# Mutating a minibinder against a Desulfovibrio cupin

The binder covered a patch of aromatic side chains, edged with arginines, on a cupin domain-containing protein from an uncultured Desulfovibrio species. No laboratory data were used: all structures and binding effects were predicted by computation.

Target sequence: MHEKCLFAGLWSDIPAQPASIRSLLVRGETKVHELPDIPTSDQLVTRYGLQPHPEGGFYRRIWCSSGRIAAQALPACYHGERPWSTSILFLLRAGECSRLHRLHSDEIWHFLLGGPLRLAVIHPDGSGEDCLLGQDLLAGQELVHVVSGGCWFGAMPCPGTTYALVGCTVAPGFDFADFELAPNAAGIRHSLPRCDAAASRILDDFFPLSCAAGA

Starting binder, 65 residues: SYTDREIARLLAFAIREALDENDRENGNDGRPPTPATPESIRALTPRARALLERYLAILRRRVAQ

Predicted structure:
Amino acid sequence: MHEKCLFAGLWSDIPAQPASIRSLLVRGETKVHELPDIPTSDQLVTRYGLQPHPEGGFYRRIWCSSGRIAAQALPACYHGERPWSTSILFLLRAGECSRLHRLHSDEIWHFLLGGPLRLAVIHPDGSGEDCLLGQDLLAGQELVHVVSGGCWFGAMPCPGTTYALVGCTVAPGFDFADFELAPNAAGIRHSLPRCDAAASRILDDFFPLSCAAGA
Amino acid sequence: SYTDREIARLLAFAIREALDENDRENGNDGRPPTPATPESIRALTPRARALLERYLAILRRRVAQ
């Protein structure tokens, strides 16, 4: 028989709602499921053992594949083997930023909790791009964004945001040797054939005194 | 071009990356990360120590730029 029958069986076999929920509906009482209290950033740091990141914010590695990609199967710029993938939890609080940095690998950003986060990207051709990670999809915020390898990128909470918590997955997996933190805007401009207006605006925003406050 | 504070954070990051590899080798994945102390750094596996030495060489070159 076809897989349709198995999936139909799975759907029809979903257990009935707990008796207390069904009882509420029958009595004509409808309660909206209460949302849980939102944790503070300090509670998140404690809960997940987050540590300061050199780019800014707080992080903890939550995954590193045991599998390795052999050096000869990678572009020469890697200069060695890499895990298949690595993932971190990454927290940015109001006034903090992820400073502009670059990797060889792709990095996938997953919005998890908090308020909206600006993710800024400068592509190798010098074009700039911004996106907003967050839960307000009707306002055009995104849950997931991919930064391709070779891009300069950084992030900061939007004005009025207390914090943002994201998941960041790197594939091929992260290695310190690949991590390039930009000390200043001039180094980034030198690495590019040009900077368009958006890229220039990103550089201005990420190299003011406000982003230097990763204290 | 890096400030002293940036260098300190990059150094701490390099140490953290080596300790995470050490924890993985010892089967300590998914547990609280080993704290960075003189004792834990002294106890690095040969592989994790080699990674740390490589990372410090990279950092040294970047600071010299």

The binder's first helix lay across the patch, with a long loop and the third helix adding further contacts. Each design below mutated the incumbent, the best binder up to that point, and was compared with it.

## The N-terminal region and the aromatic patch

The first design was p.Tyr2Thr/p.Glu6Arg. Binder Tyr2 had rested against target Leu181 and Pro183, hydrogen-bonding to the Leu181 backbone, while Glu6 formed a salt bridge with target Arg99. The design was predicted to bind more weakly. Thr2 only grazed Pro183, and Arg6 took over the backbone hydrogen bond but gave up the salt bridge. Reversing the charge near Arg99 was a plausible cost, though the mutations were not separated.

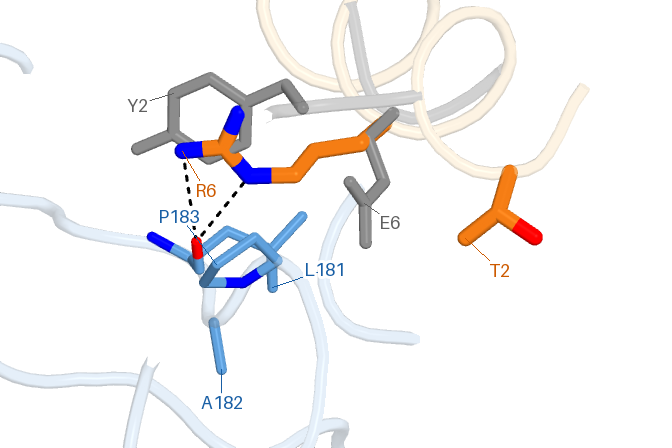
Close-up of p.Tyr2Thr/p.Glu6Arg near target Leu181, Ala182 and Pro183, with the old binder laid onto the new pose, old side chains gray, new ones orange and target residues blue. Dashes in these pictures mark polar contacts in a single prediction; only those that persist from model to model count as bonds in the text.

In the binder's loop, p.Pro32Met replaced a proline that had no lasting contact with the target. The predicted effect was neutral. Methionine found no steady partner either, so its longer side chain apparently added nothing here.

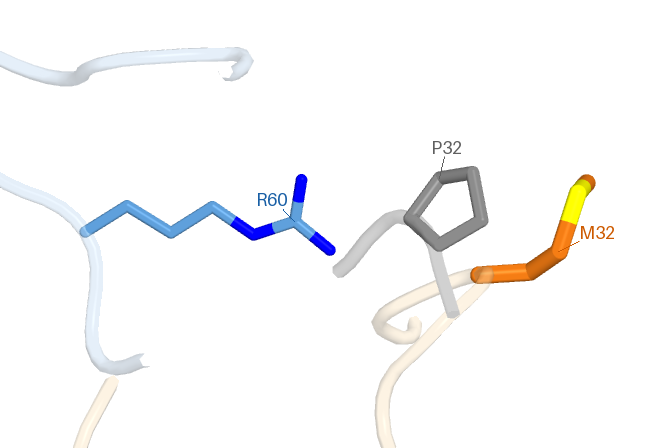
The p.Pro32Met site with target Arg60.

Next, p.Tyr2Asp removed the ring that lay against target Leu181 and Pro183. Predicted binding hardly changed. Asp2 made no steady contact, suggesting that the tyrosine was dispensable and that Glu6 had been the greater loss in the first design.

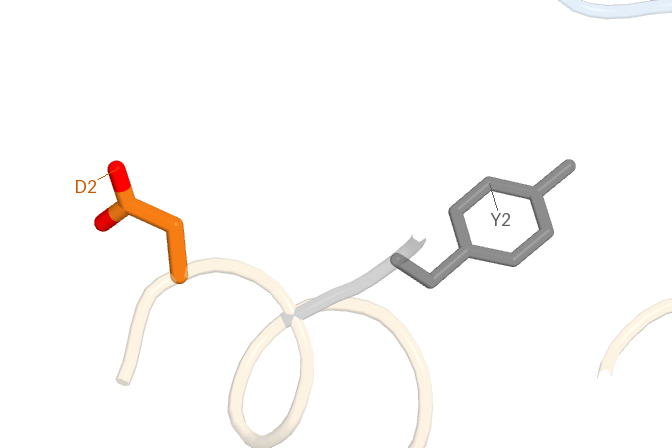
The p.Tyr2Asp site, with the old binder laid onto the new pose and no target residue near enough to draw.

The design p.Tyr2Lys/p.Phe13Glu/p.Arg31Glu changed the same tyrosine, a loop arginine that brushed target Arg60, and Phe13, which nestled among target His53, Pro54, Tyr59, Phe174, Phe176 and Phe179. The predicted effect was strongly negative, and no reliable bound arrangement emerged. Glu13 was the likeliest cause, since burying a carboxylate among nonpolar rings strips away its water with little in return.

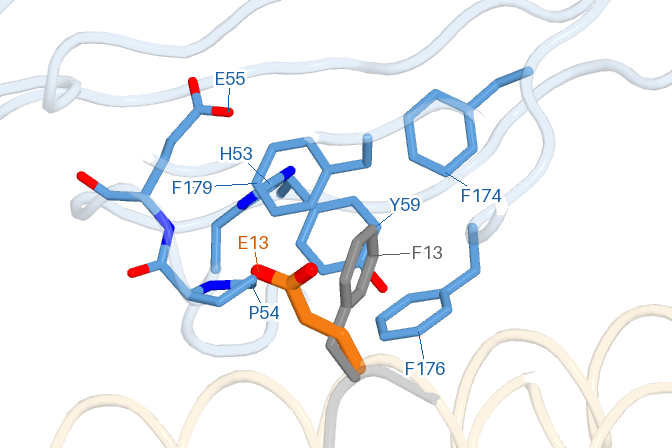
The p.Phe13Glu site among target His53, Pro54, Tyr59, Phe174, Phe176 and Phe179, with the variant laid onto the earlier design's pose.

In helix 1, p.Arg9Ala shortened a side chain that leaned on target Pro54. This design was predicted to bind more tightly and became the incumbent. Ala9 still touched Pro54. Alanine may have supplied the useful nonpolar contact and favored the helix, without bringing a flexible positive group toward an arginine-rich surface.

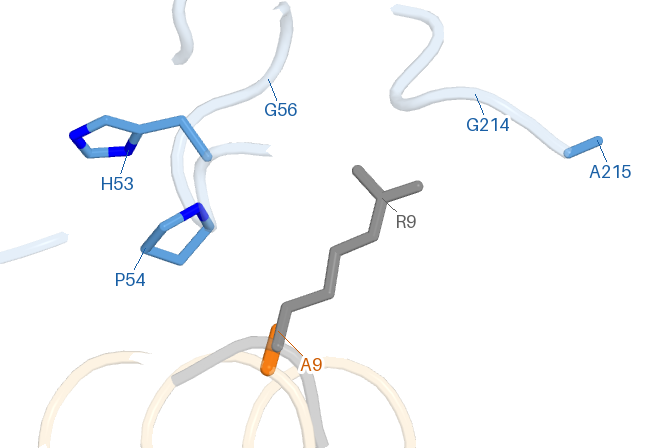
The p.Arg9Ala site beside target His53, Pro54 and Gly56.

## The long loop and the flanking contacts

With Ala9 in place, p.Arg31Glu/p.Tyr55Asn altered the loop and helix 3. Binder Arg31 had sat near the like-charged target Arg60, and Tyr55 had contacted target Asp175 and Phe176, hydrogen-bonding to the former. The predicted effect was positive, and both mutations were kept. Glu31 made a backbone hydrogen bond with Arg60, Asn55 retained only the Phe176 contact, and binder Glu17 gained a hydrogen bond to target Tyr59. Relief of charge repulsion was a reasonable explanation, but neither mutation was tested alone.

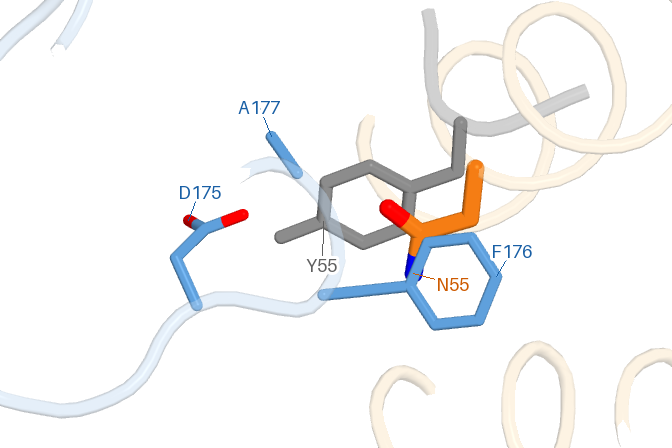
The p.Tyr55Asn site with target Asp175, Phe176 and Ala177.

Then came p.Glu25Leu/p.Asp29Gln. Binder Glu25 had no regular partner, whereas Asp29 made a backbone hydrogen bond with target Arg60. The design was predicted to bind about as well as the incumbent. Leu25 stayed out of contact, while Gln29 reached target Trp63 and Cys64 and hydrogen-bonded to the Cys64 backbone, perhaps trading one attachment for another of similar value.

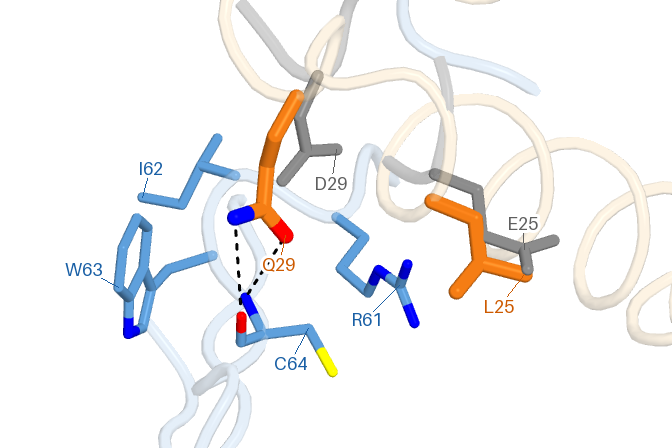
The p.Glu25Leu/p.Asp29Gln sites with target Arg61, Ile62, Trp63 and Cys64.

The pair p.Glu6Ala/p.Pro33Glu removed the acid paired with target Arg99 and a loop proline resting on target Gly49 and Arg60. Weaker binding was predicted. Ala6 scarcely reached Arg99, and Glu33 touched Arg60 without forming a salt bridge. Either the lost charge pair or a looser loop could have been responsible.

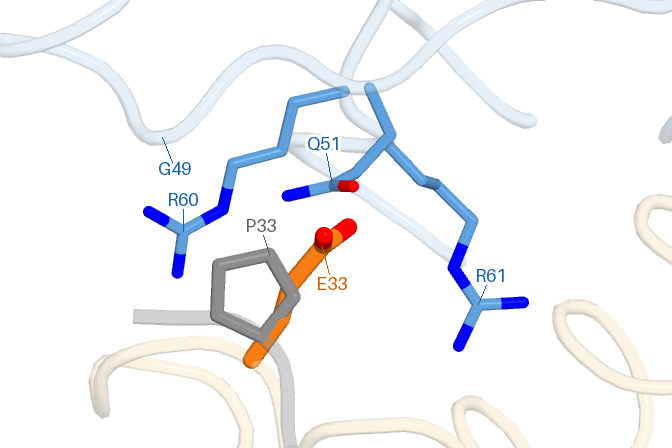
The p.Pro33Glu site with target Gly49, Gln51, Arg60 and Arg61.

Tried alone, p.Asp29Gln again changed the residue whose backbone hydrogen bond involved target Arg60. Predicted binding stayed level, and the incumbent remained. Gln29 made the same contacts with Trp63 and Cys64 as before, showing that a reproducible new contact need not improve a prediction.

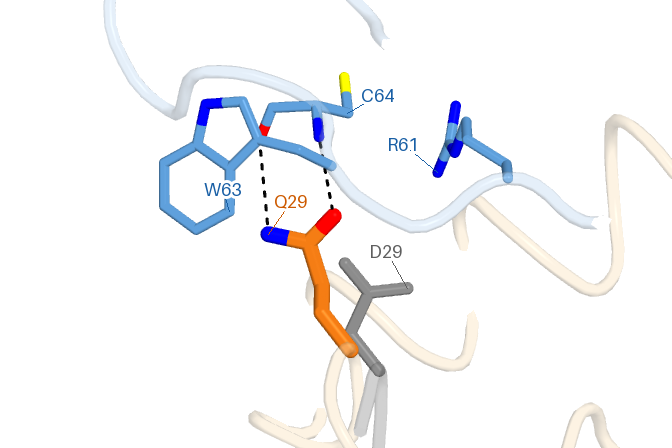
The p.Asp29Gln site with target Arg61, Trp63 and Cys64.

## The helices around target Phe176

In p.Glu17His/p.Leu59Met, the outgoing glutamate had hydrogen-bonded to target Tyr59 and lain against Phe174, while the leucine had only skimmed target Phe176. The predicted effect was negligible. His17 shifted to Asp175 and Phe176, and Met59 settled against Phe176, possibly offsetting the lost hydrogen bond.

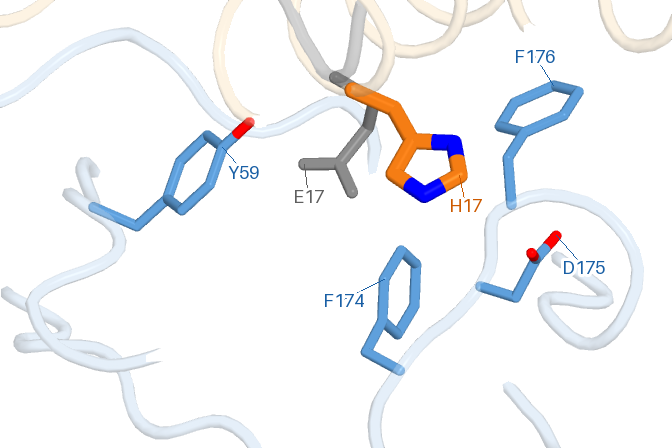
The p.Glu17His site with target Tyr59, Phe174, Asp175 and Phe176.

The design p.Leu10Phe/p.Ala14Arg/p.Arg47Lys touched both helices. Binder Leu10 had contacted target Pro54 and Phe179, Ala14 had faced Phe176, and Arg47 had paired with target Glu81 near Arg68. It was predicted to bind far more weakly and yielded no trustworthy pose. A long, charged arginine in alanine's place against Phe176 was the most obvious suspect, although the other mutations may have contributed.

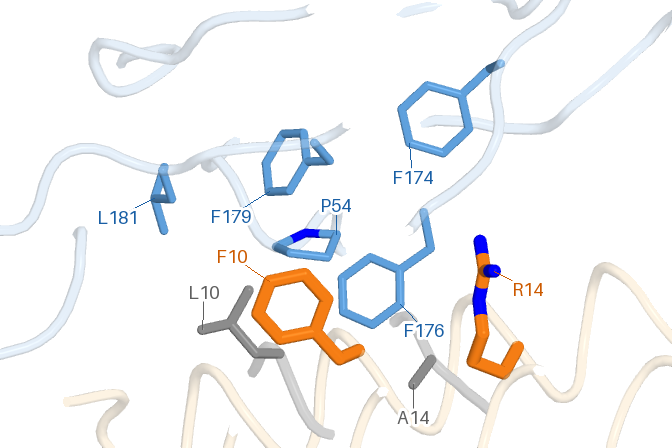
The p.Leu10Phe/p.Ala14Arg sites with target Pro54, Phe174, Phe176, Phe179 and Leu181.

Another design, p.Ser1Met/p.Leu10Tyr/p.Ala14Phe, replaced the same leucine and alanine, along with a serine lightly touching target Pro183 and Asn184. The predicted effect was negative. Tyr10 lay against Pro54, Phe176 and Phe179, and Phe14 against Phe176, but Met1 had no steady contact and binder Tyr2 lost its hold on Leu181 and Pro183. The larger rings may have kept the helix from seating as before.

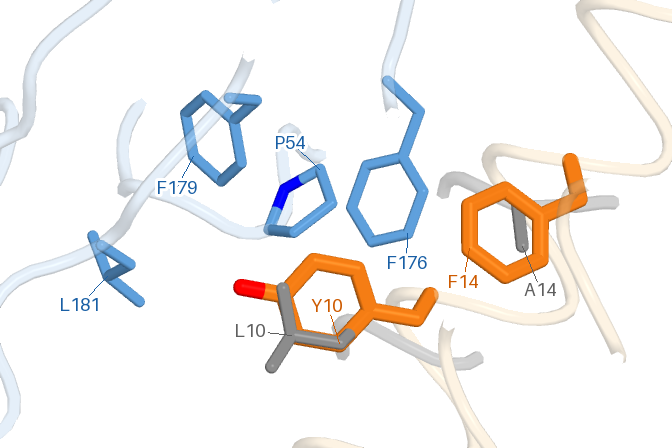
The p.Leu10Tyr/p.Ala14Phe sites with target Pro54, Phe176, Phe179 and Leu181.

With p.Arg16Gln/p.Asn55Glu, the mutated residues were an arginine at the fringe of target Gln51 and Tyr59 and the asparagine against target Phe176. Much weaker binding was predicted. Gln16 gained a hydrogen bond to Gln51 and Glu55 still touched Phe176, while binder Glu17 lost its bond to Tyr59. The contacts did not explain so large a drop, though an acid near target Asp175 may have been unfavorable.

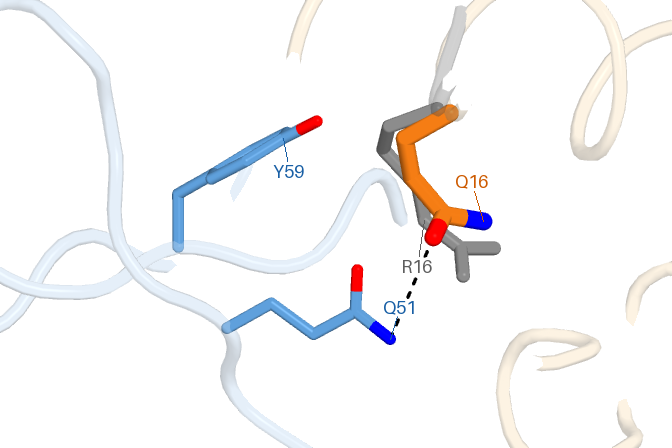
The p.Arg16Gln site with target Gln51 and Tyr59.

The combination p.Glu6Leu/p.Ala14Ser/p.Arg62His changed the partner of target Arg99, the alanine against Phe176, and a helix 3 arginine that hydrogen-bonded to the backbone of target Ala177 and Phe179. The predicted effect was sharply negative. Leu6 moved to Leu181, Ser14 hardly met Phe176, and His62 had no steady partner. Losing a salt bridge, nonpolar packing and backbone bonds together probably accounted for this, in unknown proportions.

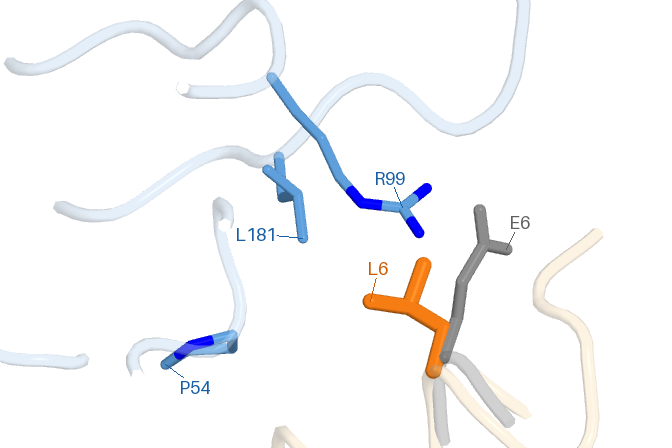
The p.Glu6Leu site with target Pro54, Arg99 and Leu181.

## The charged rim and the strand around target Trp63

In p.Glu6Asp/p.Asp29Gln/p.Pro32Met, binder Glu6 had been paired with target Arg99, Asp29 had its backbone hydrogen bond with Arg60, and Pro32 just brushed Arg60. The design was predicted to bind more tightly and became the incumbent. Asp6 preserved the salt bridge, Gln29 engaged Trp63 and the Cys64 backbone, and Met32 now reached target Tyr48. Each loop mutation had been neutral alone, p.Pro32Met in the starting binder, so the gain may have come from their combination or from the shorter acid.

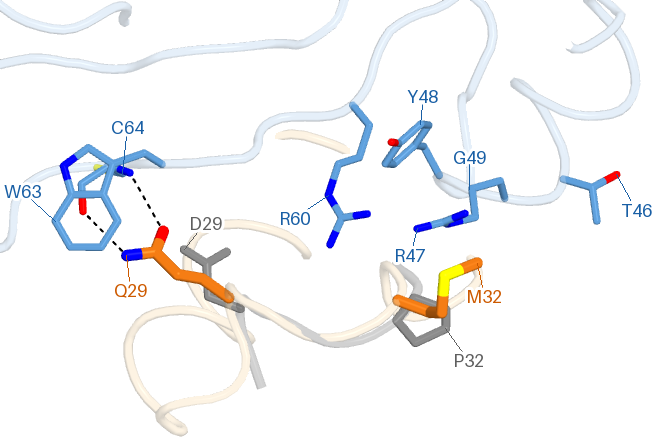
The p.Asp29Gln/p.Pro32Met sites with target Tyr48, Arg60, Trp63 and Cys64.

From this incumbent, p.Gln29Pro/p.Ile58Glu replaced the glutamine on target Trp63 and Cys64 and a helix 3 isoleucine against target Phe176 and Ala177. The prediction was for weaker binding. Pro29 merely grazed Arg60, and Glu58 kept only Phe176. Proline may have distorted the loop, and glutamate was probably a poor match for a nonpolar spot.

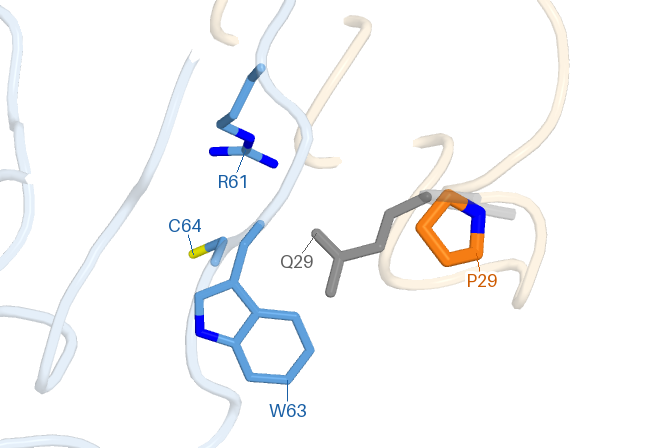
The p.Gln29Pro site with target Arg61, Trp63 and Cys64.

The design p.Asp20Asn/p.Glu21Phe/p.Arg54Glu altered three charged binder residues. Asp20 had lain against target Arg61 with a backbone hydrogen bond, Glu21 had paired with target Arg68, and Arg54 had paired with target Asp175, close to Arg82. The predicted effect was negative. Asn20 and Phe21 made only glancing contacts and Glu54 none that lasted, so lost charge complementarity was the likely reason.

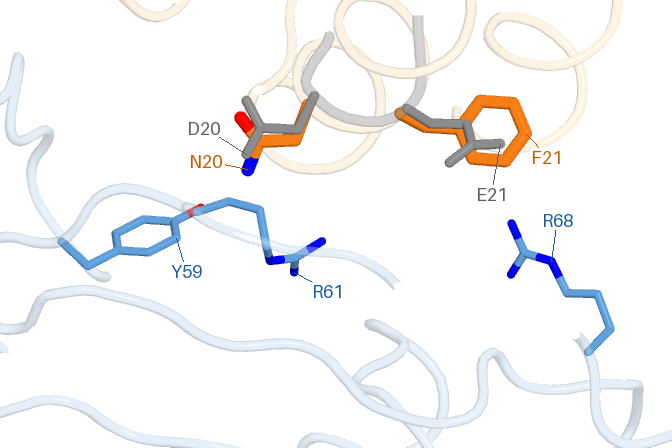
The p.Asp20Asn/p.Glu21Phe sites with target Tyr59, Arg61 and Arg68.

## The interface as a whole

The best design carried p.Glu6Asp/p.Arg9Ala/p.Asp29Gln/p.Arg31Glu/p.Pro32Met/p.Tyr55Asn. It was predicted to bind far more tightly than the starting binder, with a confidently modelled interface.

Its sequence: SYTDRDIAALLAFAIREALDENDRENGNQGEMPTPATPESIRALTPRARALLERNLAILRRRVAQ

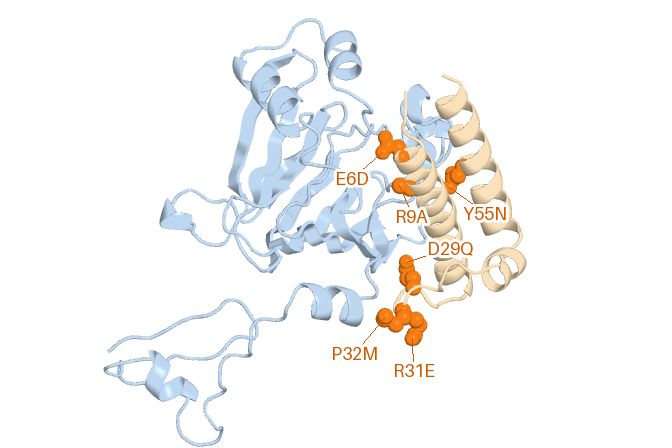
The final complex, with the target pale blue, the binder pale orange and side chains differing from the start as orange spheres.

The predictions favored a nonpolar core on the target's aromatic patch: binder Phe13 among the rings, Leu10 beside it, small alanines at positions 9 and 14, and Ile58 against target Phe176 and Ala177. Around it they favored acids at binder positions 6, 20 and 21, facing target Arg99, Arg61 and Arg68. Binder Arg54 paired with target Asp175, and Arg62 bonded to the target backbone. The preferred loop combined Gln29, Glu31, Met32 and Pro33, and neutral Asn55 sat beside the core. Binder positions 2 and 17 appeared more tolerant.

Most of these preferences were inferred from combined mutations, with only Ala9 giving a predicted gain by itself. With that caution, the predictions argued against charges in or beside the core at positions 13, 14, 55 and 58, against bulky rings at positions 10 and 14 together, and against giving up the rim's charge pairs or the backbone hydrogen bonds of Arg62.